Reading a nanobody interface on a LytTR domain

The target is a LytTR family transcriptional regulator DNA-binding domain-containing protein from Prevotellaceae, possibly a single domain of it. The site spans helix, strand and loop residues.

Target sequence: MYRTCQCTTDDIVFVQADGNYSDVYLFNGKPHKMTFKLKFFEDAFLQLQYNFFIRVGKSLIVNKKYIYVINISTQELLLSGSRLSVEFKLRASKDALKELKDQI

Starting nanobody: QVQLVESGGGLVQAGGSLRLSCAASGYTSSINEMGWYRQAPGKERELVAGISVVINLPYYADSVKGRFTISRDNAKNTVYLQMNSLKPEDTAVYYCAAILRENLDTPYWGQGTQVTVSS

Predicted structure:
């Protein structure tokens, strides 16, 4: 059991909406389901001294530190980095990806 | 199967400080989220501050932001609420809550601790 180690916000890769819950995906690929909706996380991240998290469409918040490829034509968002055990290929609308690209 | 014991409440003058503690015991390895709620007479219970246990990500209601700080001591399974610059409007019973991974719909509640802020 992981009793004394704490994850930091650098360990969070993205948050995905799941109805009344949210799935928080960490660097190791494991989701942690939380009872907070996506808006709760968006507001909590805004309270950080340094906020690297960006809302993408209705269902995603991503850590911009891990954005590797934005492919608008295929509607794909690839998250990767040396700290990640896995890569994440996410889908989002073309409009959401265009807006994301304008913000980074 | 989780027991929560709050402490640290009391009577304090406006502008003062209090530190609430919530010690969790029992099946604490399953705790997913912990938080502090408060309920004033005639009002609904409201979330004051919360923390994800796994991520250590704090959240605060707008009414307490900048004045209250939630923290957690993983080794002691204890959550703290440091309350600074207290106002009469902060007067309420403060409840600790824990949500377990296995049953996200049913929080465990402590008995509550009274905080009274006089002018």
């Amino acid at each position: 059991m992981y009793r004394t180690c704490q994850c930091t916000t650098d360990d969070i890769v993205f948050v995905q909406a799941d109805g009344n819950y949210s799935d928080v995906y960490l660097f190791n690929g494991k989701p942690h389901k939380m009872t907070f909706k996506l808006k709760f996380f968006e507001d909590a991240f805004l309270q950080l001294q340094y906020n690297f998290f960006i809302r993408v469409g209705k269902s995603l918040i991503v850590n911009k530190k891990y954005i590797y490829v934005i492919n608008i034509s295929t509607q794909e968002l690839l998250l990767s980095g040396s700290r990640l055990s896995v890569e994440f290929k996410l889908r989002a609308s073309k409009d959401a990806l265009k807006e994301l690209k304008d913000q980074i | 199967q989780v027991q929560l014991v709050e402490s640290g409440g009391g009577l304090v003058q406006a502008g003062g400080s209090l530190r609430l503690s919530c010690a969790a015991s029992g099946y604490t390895s399953s705790i997913n989220e912990m938080g502090w709620y408060r309920q004033a007479p005639g009002k609904e219970r409201e979330l004051v501050a919360g923390i994800s246990v796994v991520i250590n990500l704090p959240y605060y209601a707008d009414s307490v932001k900048g004045r209250f700080t939630i923290s957690r001591d993983n080794a002691k399974n204890t959550v703290y609420l440091q309350m600074n610059s207290l106002k009469p409007e902060d007067t309420a019973v403060y409840y600790c809550a824990a949500i377990l991974r296995e049953n996200l719909d049913t929080p465990y509640w402590g008995q509550g601790t009274q905080v009274t802020v006089s002018s």

Numbering is sequential along each chain, not an antibody scheme. All structures and binding outcomes here are computed, and none has been measured. Each mutant is made from and compared with the incumbent, the best design so far. Swaps are always in the nanobody.

Q: Tyr59, in CDR2, rests against target Phe40. What does Tyr59 to Val do?

A: The mutant is predicted to bind far better and becomes the incumbent. Val59 touches target Phe36 as well as Phe40. In the framework, Leu47 reaches Phe40 and Lys65 forms a salt bridge with target Asp43, though Asp62 also nears that like charge. The smaller side chain probably lets the nanobody settle closer to the aromatic rings.

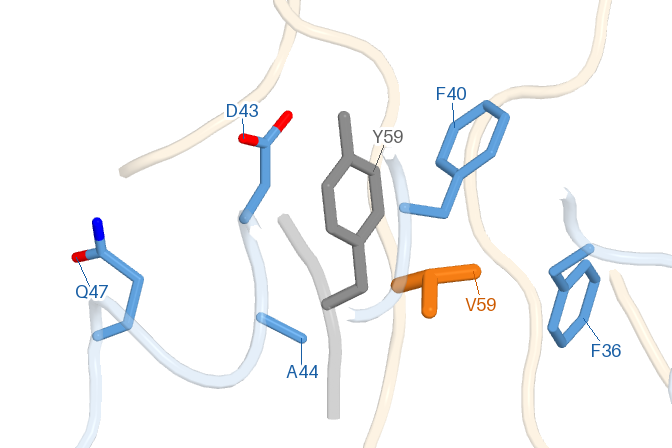
Tyr59 to Val near Phe36, Phe40 and Asp43, with the old side chain gray, the new one orange and target residues blue. In every panel, a dashed line is a polar contact in that particular model; some don't hold up in repeat predictions, and the text doesn't count them.

Q: Ser52 hydrogen-bonds to target His32 and touches Met34, Asn56 meets target Gln6 and the Cys7 backbone, and Ile99 touches target Thr35. What about Ser52 to Thr, Asn56 to Tyr and Ile99 to Gln?

A: Predicted binding is about the same, so the incumbent stays. Thr52 trades the hydrogen bond for contact with Phe36, Tyr56 only grazes Cys7, and Gln99 still meets Thr35. Gains and losses may cancel.

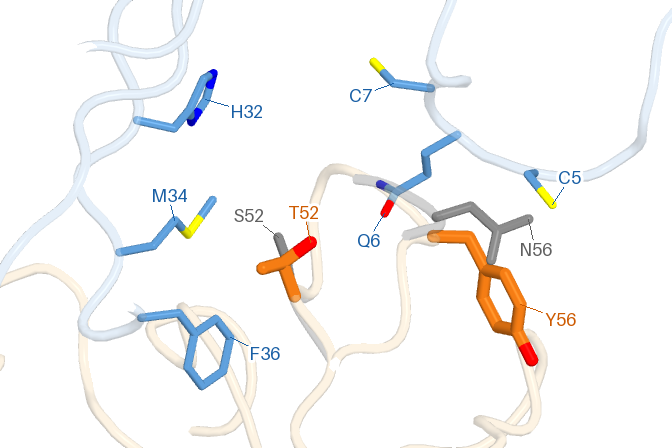
Ser52 to Thr and Asn56 to Tyr near target Cys7, His32, Met34 and Phe36.

Q: Asn32 hydrogen-bonds to the target's Lys33 backbone. Ile55 lies against target Val24, Leu26 and His32, its backbone bonding to Gln6. What follows from Asn32 to Gly, Ser52 to Asp and Ile55 to Arg?

A: This is a far poorer predicted binder, with no reliable placement on the target. Arginine may suit the nonpolar surroundings of position 55 badly, but no swap is isolated.

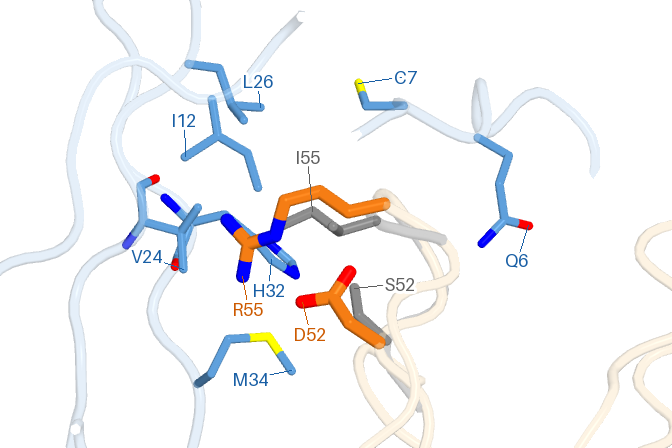
Ile55 to Arg and Ser52 to Asp near target Val24, Leu26, His32 and Met34.

Q: Val54 touches target His32 and shares a backbone hydrogen bond with Cys7. How does Val54 to Ile fare?

A: Predicted binding hardly changes, and the swap is not kept. Both contacts persist, suggesting that the extra carbon fits but adds little.

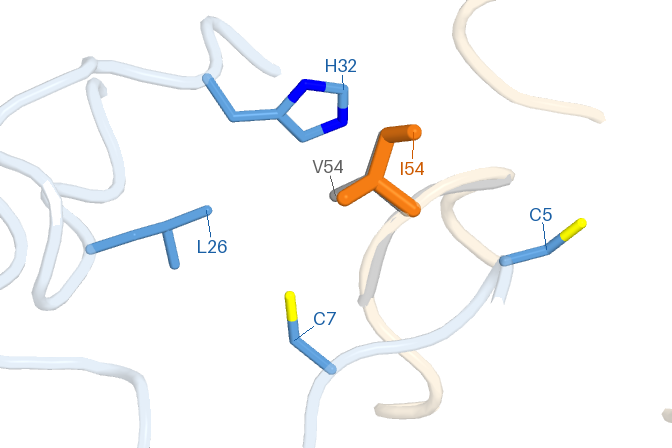
Val54 to Ile near target Cys7 and His32.

Q: Glu33, in CDR1, touches target Met34 and Thr35, hydrogen-bonding to Thr35's backbone and side chain. In CDR3, Leu104 touches target Tyr21, Lys33 and Thr35, and Asp105 hydrogen-bonds to Tyr21. What of Glu33 to Leu, Leu104 to Lys and Asp105 to Tyr?

A: Together they are predicted to impair binding greatly, leaving no trustworthy model of the complex. Leucine cannot make glutamate's hydrogen bonds, and Lys104 might repel target Lys33.

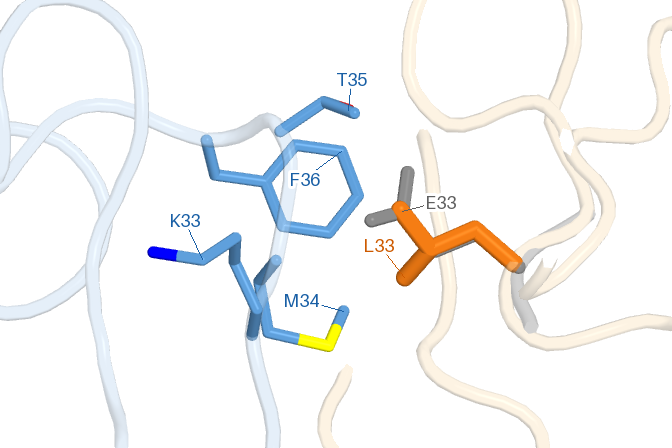
Glu33 to Leu near target Met34, Thr35 and Phe36.

Q: Given those contacts with target Met34 and Thr35, what does Glu33 to Asp do alone?

A: It is predicted to bind worse. Asp33 keeps a hydrogen bond to Thr35 and touches Phe36, but loses the backbone bond and Met34. Leu104 also leaves Thr35. The charge is unchanged, so glutamate's reach seems to matter.

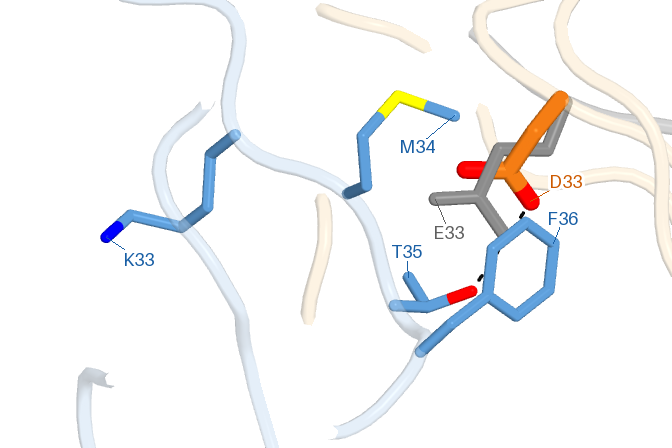
Glu33 to Asp near target Met34, Thr35 and Phe36.

Q: Ser52 sits by target His32 and Met34, and Leu104 by target Tyr21, Lys33 and Thr35. What comes of Ser52 to Gln with Leu104 to Glu?

A: The pair is predicted to bind far worse, and its position on the target is uncertain. Glutamine may be too long, or a charge at 104 may spoil leucine's packing.

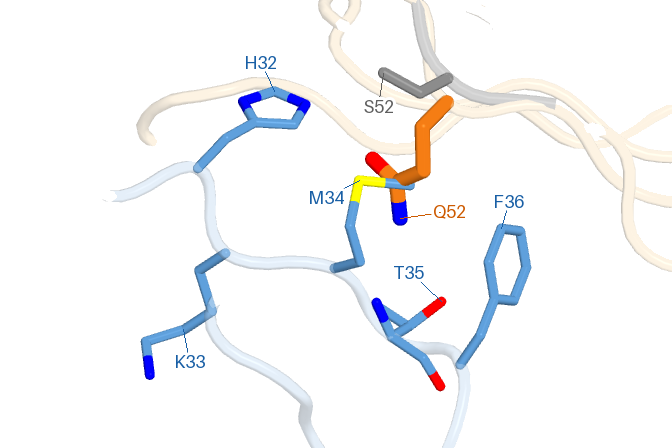
Ser52 to Gln near target His32, Met34 and Phe36.

Q: Ser29 touches target Met1, while Asn32 and Glu33 bond to target Lys33 and Thr35. How do Ser29 to Asp, Asn32 to Ser and Glu33 to Leu fare?

A: They give a much poorer predicted binder with no dependable docking. Losing CDR1's hydrogen bonds is a plausible cause.

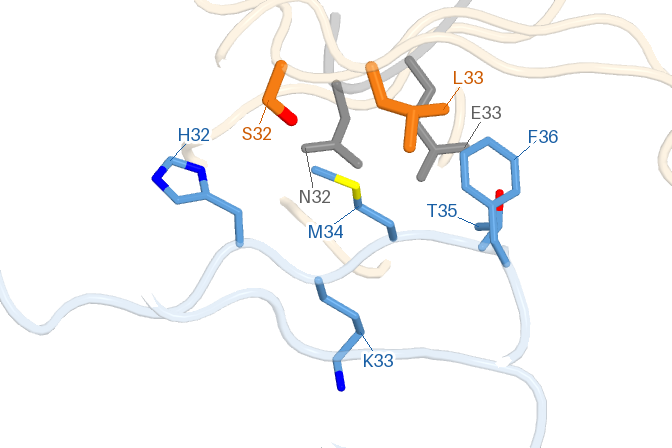
Glu33 to Leu and Asn32 to Ser near target Lys33 and Thr35.

Q: Glu33 and Ile99 both meet target Thr35, and Val54 meets target Cys7 and His32. What about Glu33 to Arg, Val54 to Leu and Ile99 to Leu?

A: This mutant is predicted to bind far worse, without a credible bound arrangement. Arginine cannot accept hydrogen bonds as glutamate does, though the other swaps may contribute.

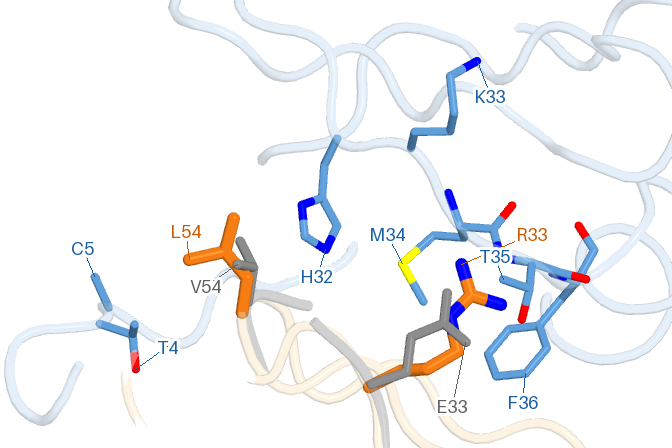
Glu33 to Arg and Val54 to Leu near target His32, Met34 and Thr35.

Q: Asn32 bonds to target Lys33, Val54 meets target Cys7 and His32, and Val59 touches target Phe36 and Phe40. What follows from Asn32 to Ser, Val54 to Gly and Val59 to Tyr?

A: The swaps are predicted to impair binding severely, and no clear complex emerges. Restoring tyrosine presumably undoes the earlier gain, and glycine may loosen CDR2.

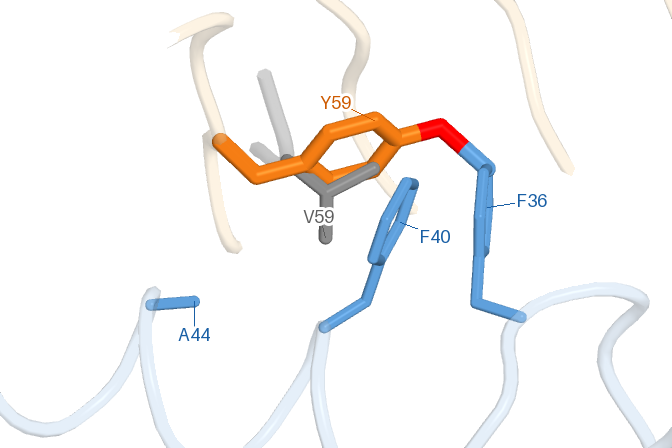
Val59 to Tyr near target Phe36, Phe40 and Ala44.

Q: Ile55 contacts target Gln6, Val24, Leu26 and His32. What does Ile55 to Thr do?

A: The result is a poorer predicted binder. Thr55 touches only target Ile12, and neighboring Asn56 loses Gln6 and Cys7. A hydroxyl probably suits this hydrophobic patch less well than carbon does.

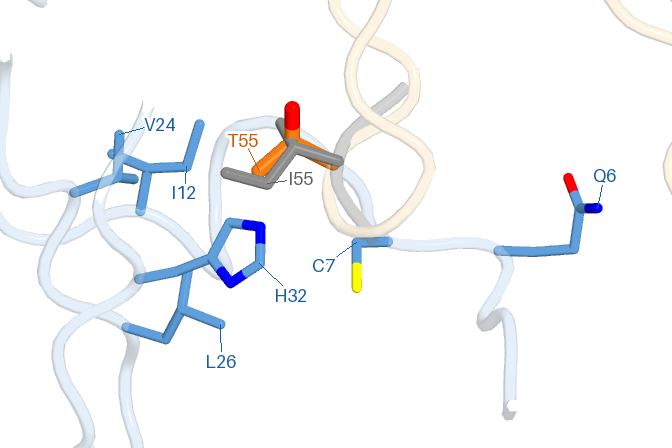
Ile55 to Thr near target Ile12, Val24 and Leu26.

Q: Gly50 and Pro58 just brush target Phe36 and Ala44, respectively, and Ser52 sits by target His32 and Met34. What of Gly50 to Thr, Ser52 to Arg and Pro58 to Ala?

A: The mutant is predicted to bind much worse and cannot be placed reliably. Added bulk at 50 and 52 may crowd the interface.

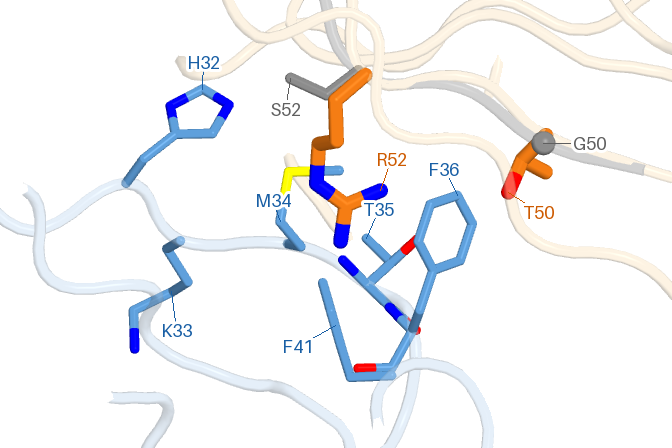
Ser52 to Arg and Gly50 to Thr near target Met34, Phe36 and Phe41.

Q: Pro58 makes only glancing contact with target Ala44. How does Pro58 to Val fare?

A: It is predicted to impair binding. Val58 brushes Ala44 just as lightly, but Asn56 loses its backbone bond to target Cys7 and Leu104 leaves target Thr35. Proline may help by holding CDR2 in shape.

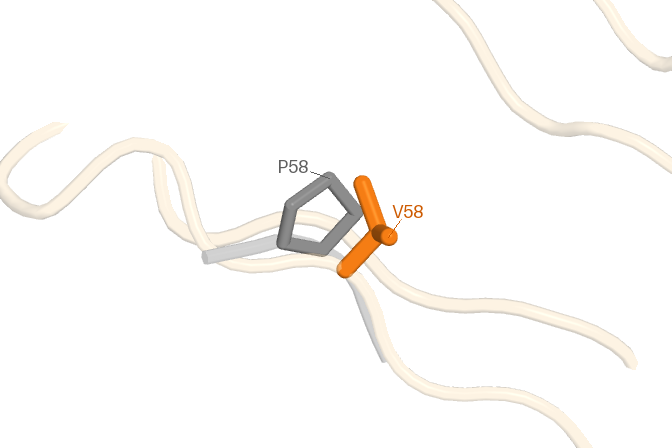
Pro58 to Val, with no target residue near enough to draw.

Q: Ser29 touches target Met1, Asn32 bonds to target Lys33, and Val59 touches target Phe36 and Phe40. What about Ser29 to Asp, Asn32 to Ala and Val59 to Tyr?

A: This is a far poorer predicted binder, with an unresolved binding position. Alanine cannot make asparagine's hydrogen bond, and tyrosine's bulk probably hurts again.

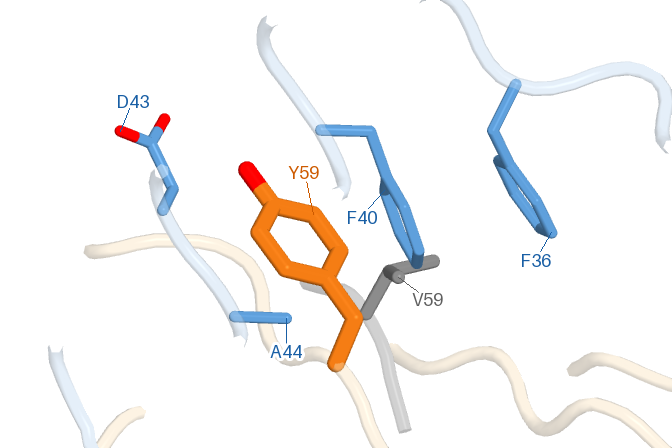
Val59 to Tyr near target Phe36, Phe40 and Asp43.

Q: Ser52 meets target His32 and Met34, Val54 meets target Cys7 and His32, and Ile99 meets target Thr35. What comes of Ser52 to Asp, Val54 to Thr and Ile99 to Leu?

A: The trio is predicted to improve binding, and this mutant becomes the incumbent. Asp52 touches Met34, Thr54 touches His32 and Leu99 touches Thr35. Hydrogen bonds to His32 and Cys7 disappear, as does Ile55's contact with target Val24, so the contacts do not explain the gain. Asp52 and Leu99 each appeared in a much poorer predicted binder, which shows the risk of blaming one swap in a group.

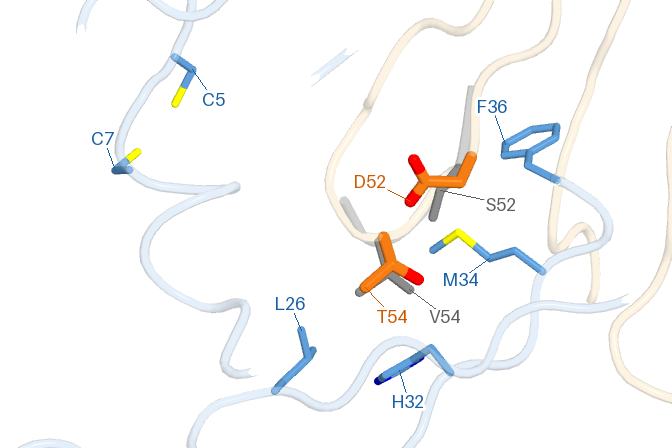
Val54 to Thr and Ser52 to Asp near target Cys7, His32 and Met34.

Q: Asp52 touches target Met34, and Ile55 now lies against target Thr8 and Ile12. What do Asp52 to Val and Ile55 to Val do?

A: The mutant is predicted to bind better and takes over as the incumbent. Val52 reaches target Phe36 and Phe41 besides Met34, and Val55 adds target Cys7. Leu47 gains target Phe36 and Leu57 gains target Thr9, while Leu99 leaves Thr35. Replacing a charge with a nonpolar group beside aromatic rings plausibly helps, though neither swap is tested alone.

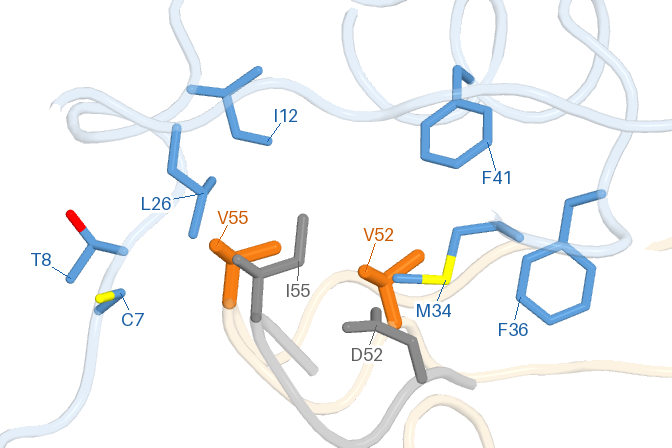
Ile55 to Val and Asp52 to Val near target Cys7, Ile12, Met34, Phe36 and Phe41.

That mutant is the best overall, a far better predicted binder than the start, with a confidently modelled interface. It carries Ser52 to Val, Val54 to Thr, Ile55 to Val, Tyr59 to Val and Ile99 to Leu.

Final nanobody: QVQLVESGGGLVQAGGSLRLSCAASGYTSSINEMGWYRQAPGKERELVAGIVVTVNLPVYADSVKGRFTISRDNAKNTVYLQMNSLKPEDTAVYYCAALLRENLDTPYWGQGTQVTVSS

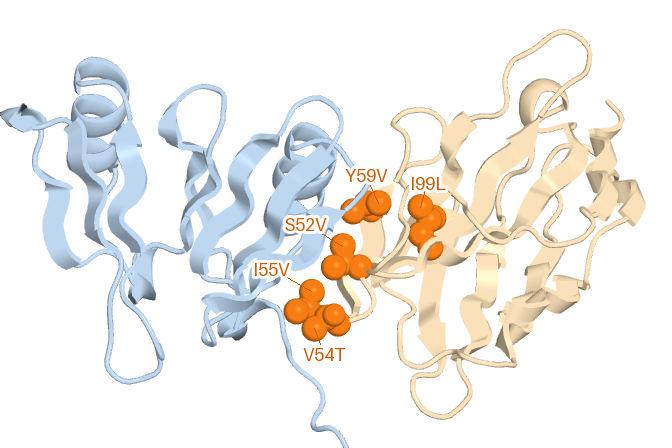
The final complex, with the target pale blue, the nanobody pale orange and side chains that differ from the start as orange spheres.

Against this target, the predictions favor compact nonpolar side chains facing its Met34, Phe36, Phe40 and Phe41. Nanobody Val52 and Val59 supply these, flanked by Leu47 and Leu57, with Val59 the clearest single gain. Position 55 favors a nonpolar residue near target Ile12, while 54 accommodates valine, isoleucine or threonine beside target His32.

The favored designs also keep Glu33 bonded to target Thr35, Asn32 bonded to the target's Lys33 backbone, Leu104 against target Tyr21, Lys65 paired with target Asp43, and Pro58 within CDR2. The predictions argue against Tyr59, Asp33, Thr55 and Val58. Long side chains at 52, charges at 55 or 104 and replacements for Asn32 also look unfavorable, though they appear only alongside other swaps.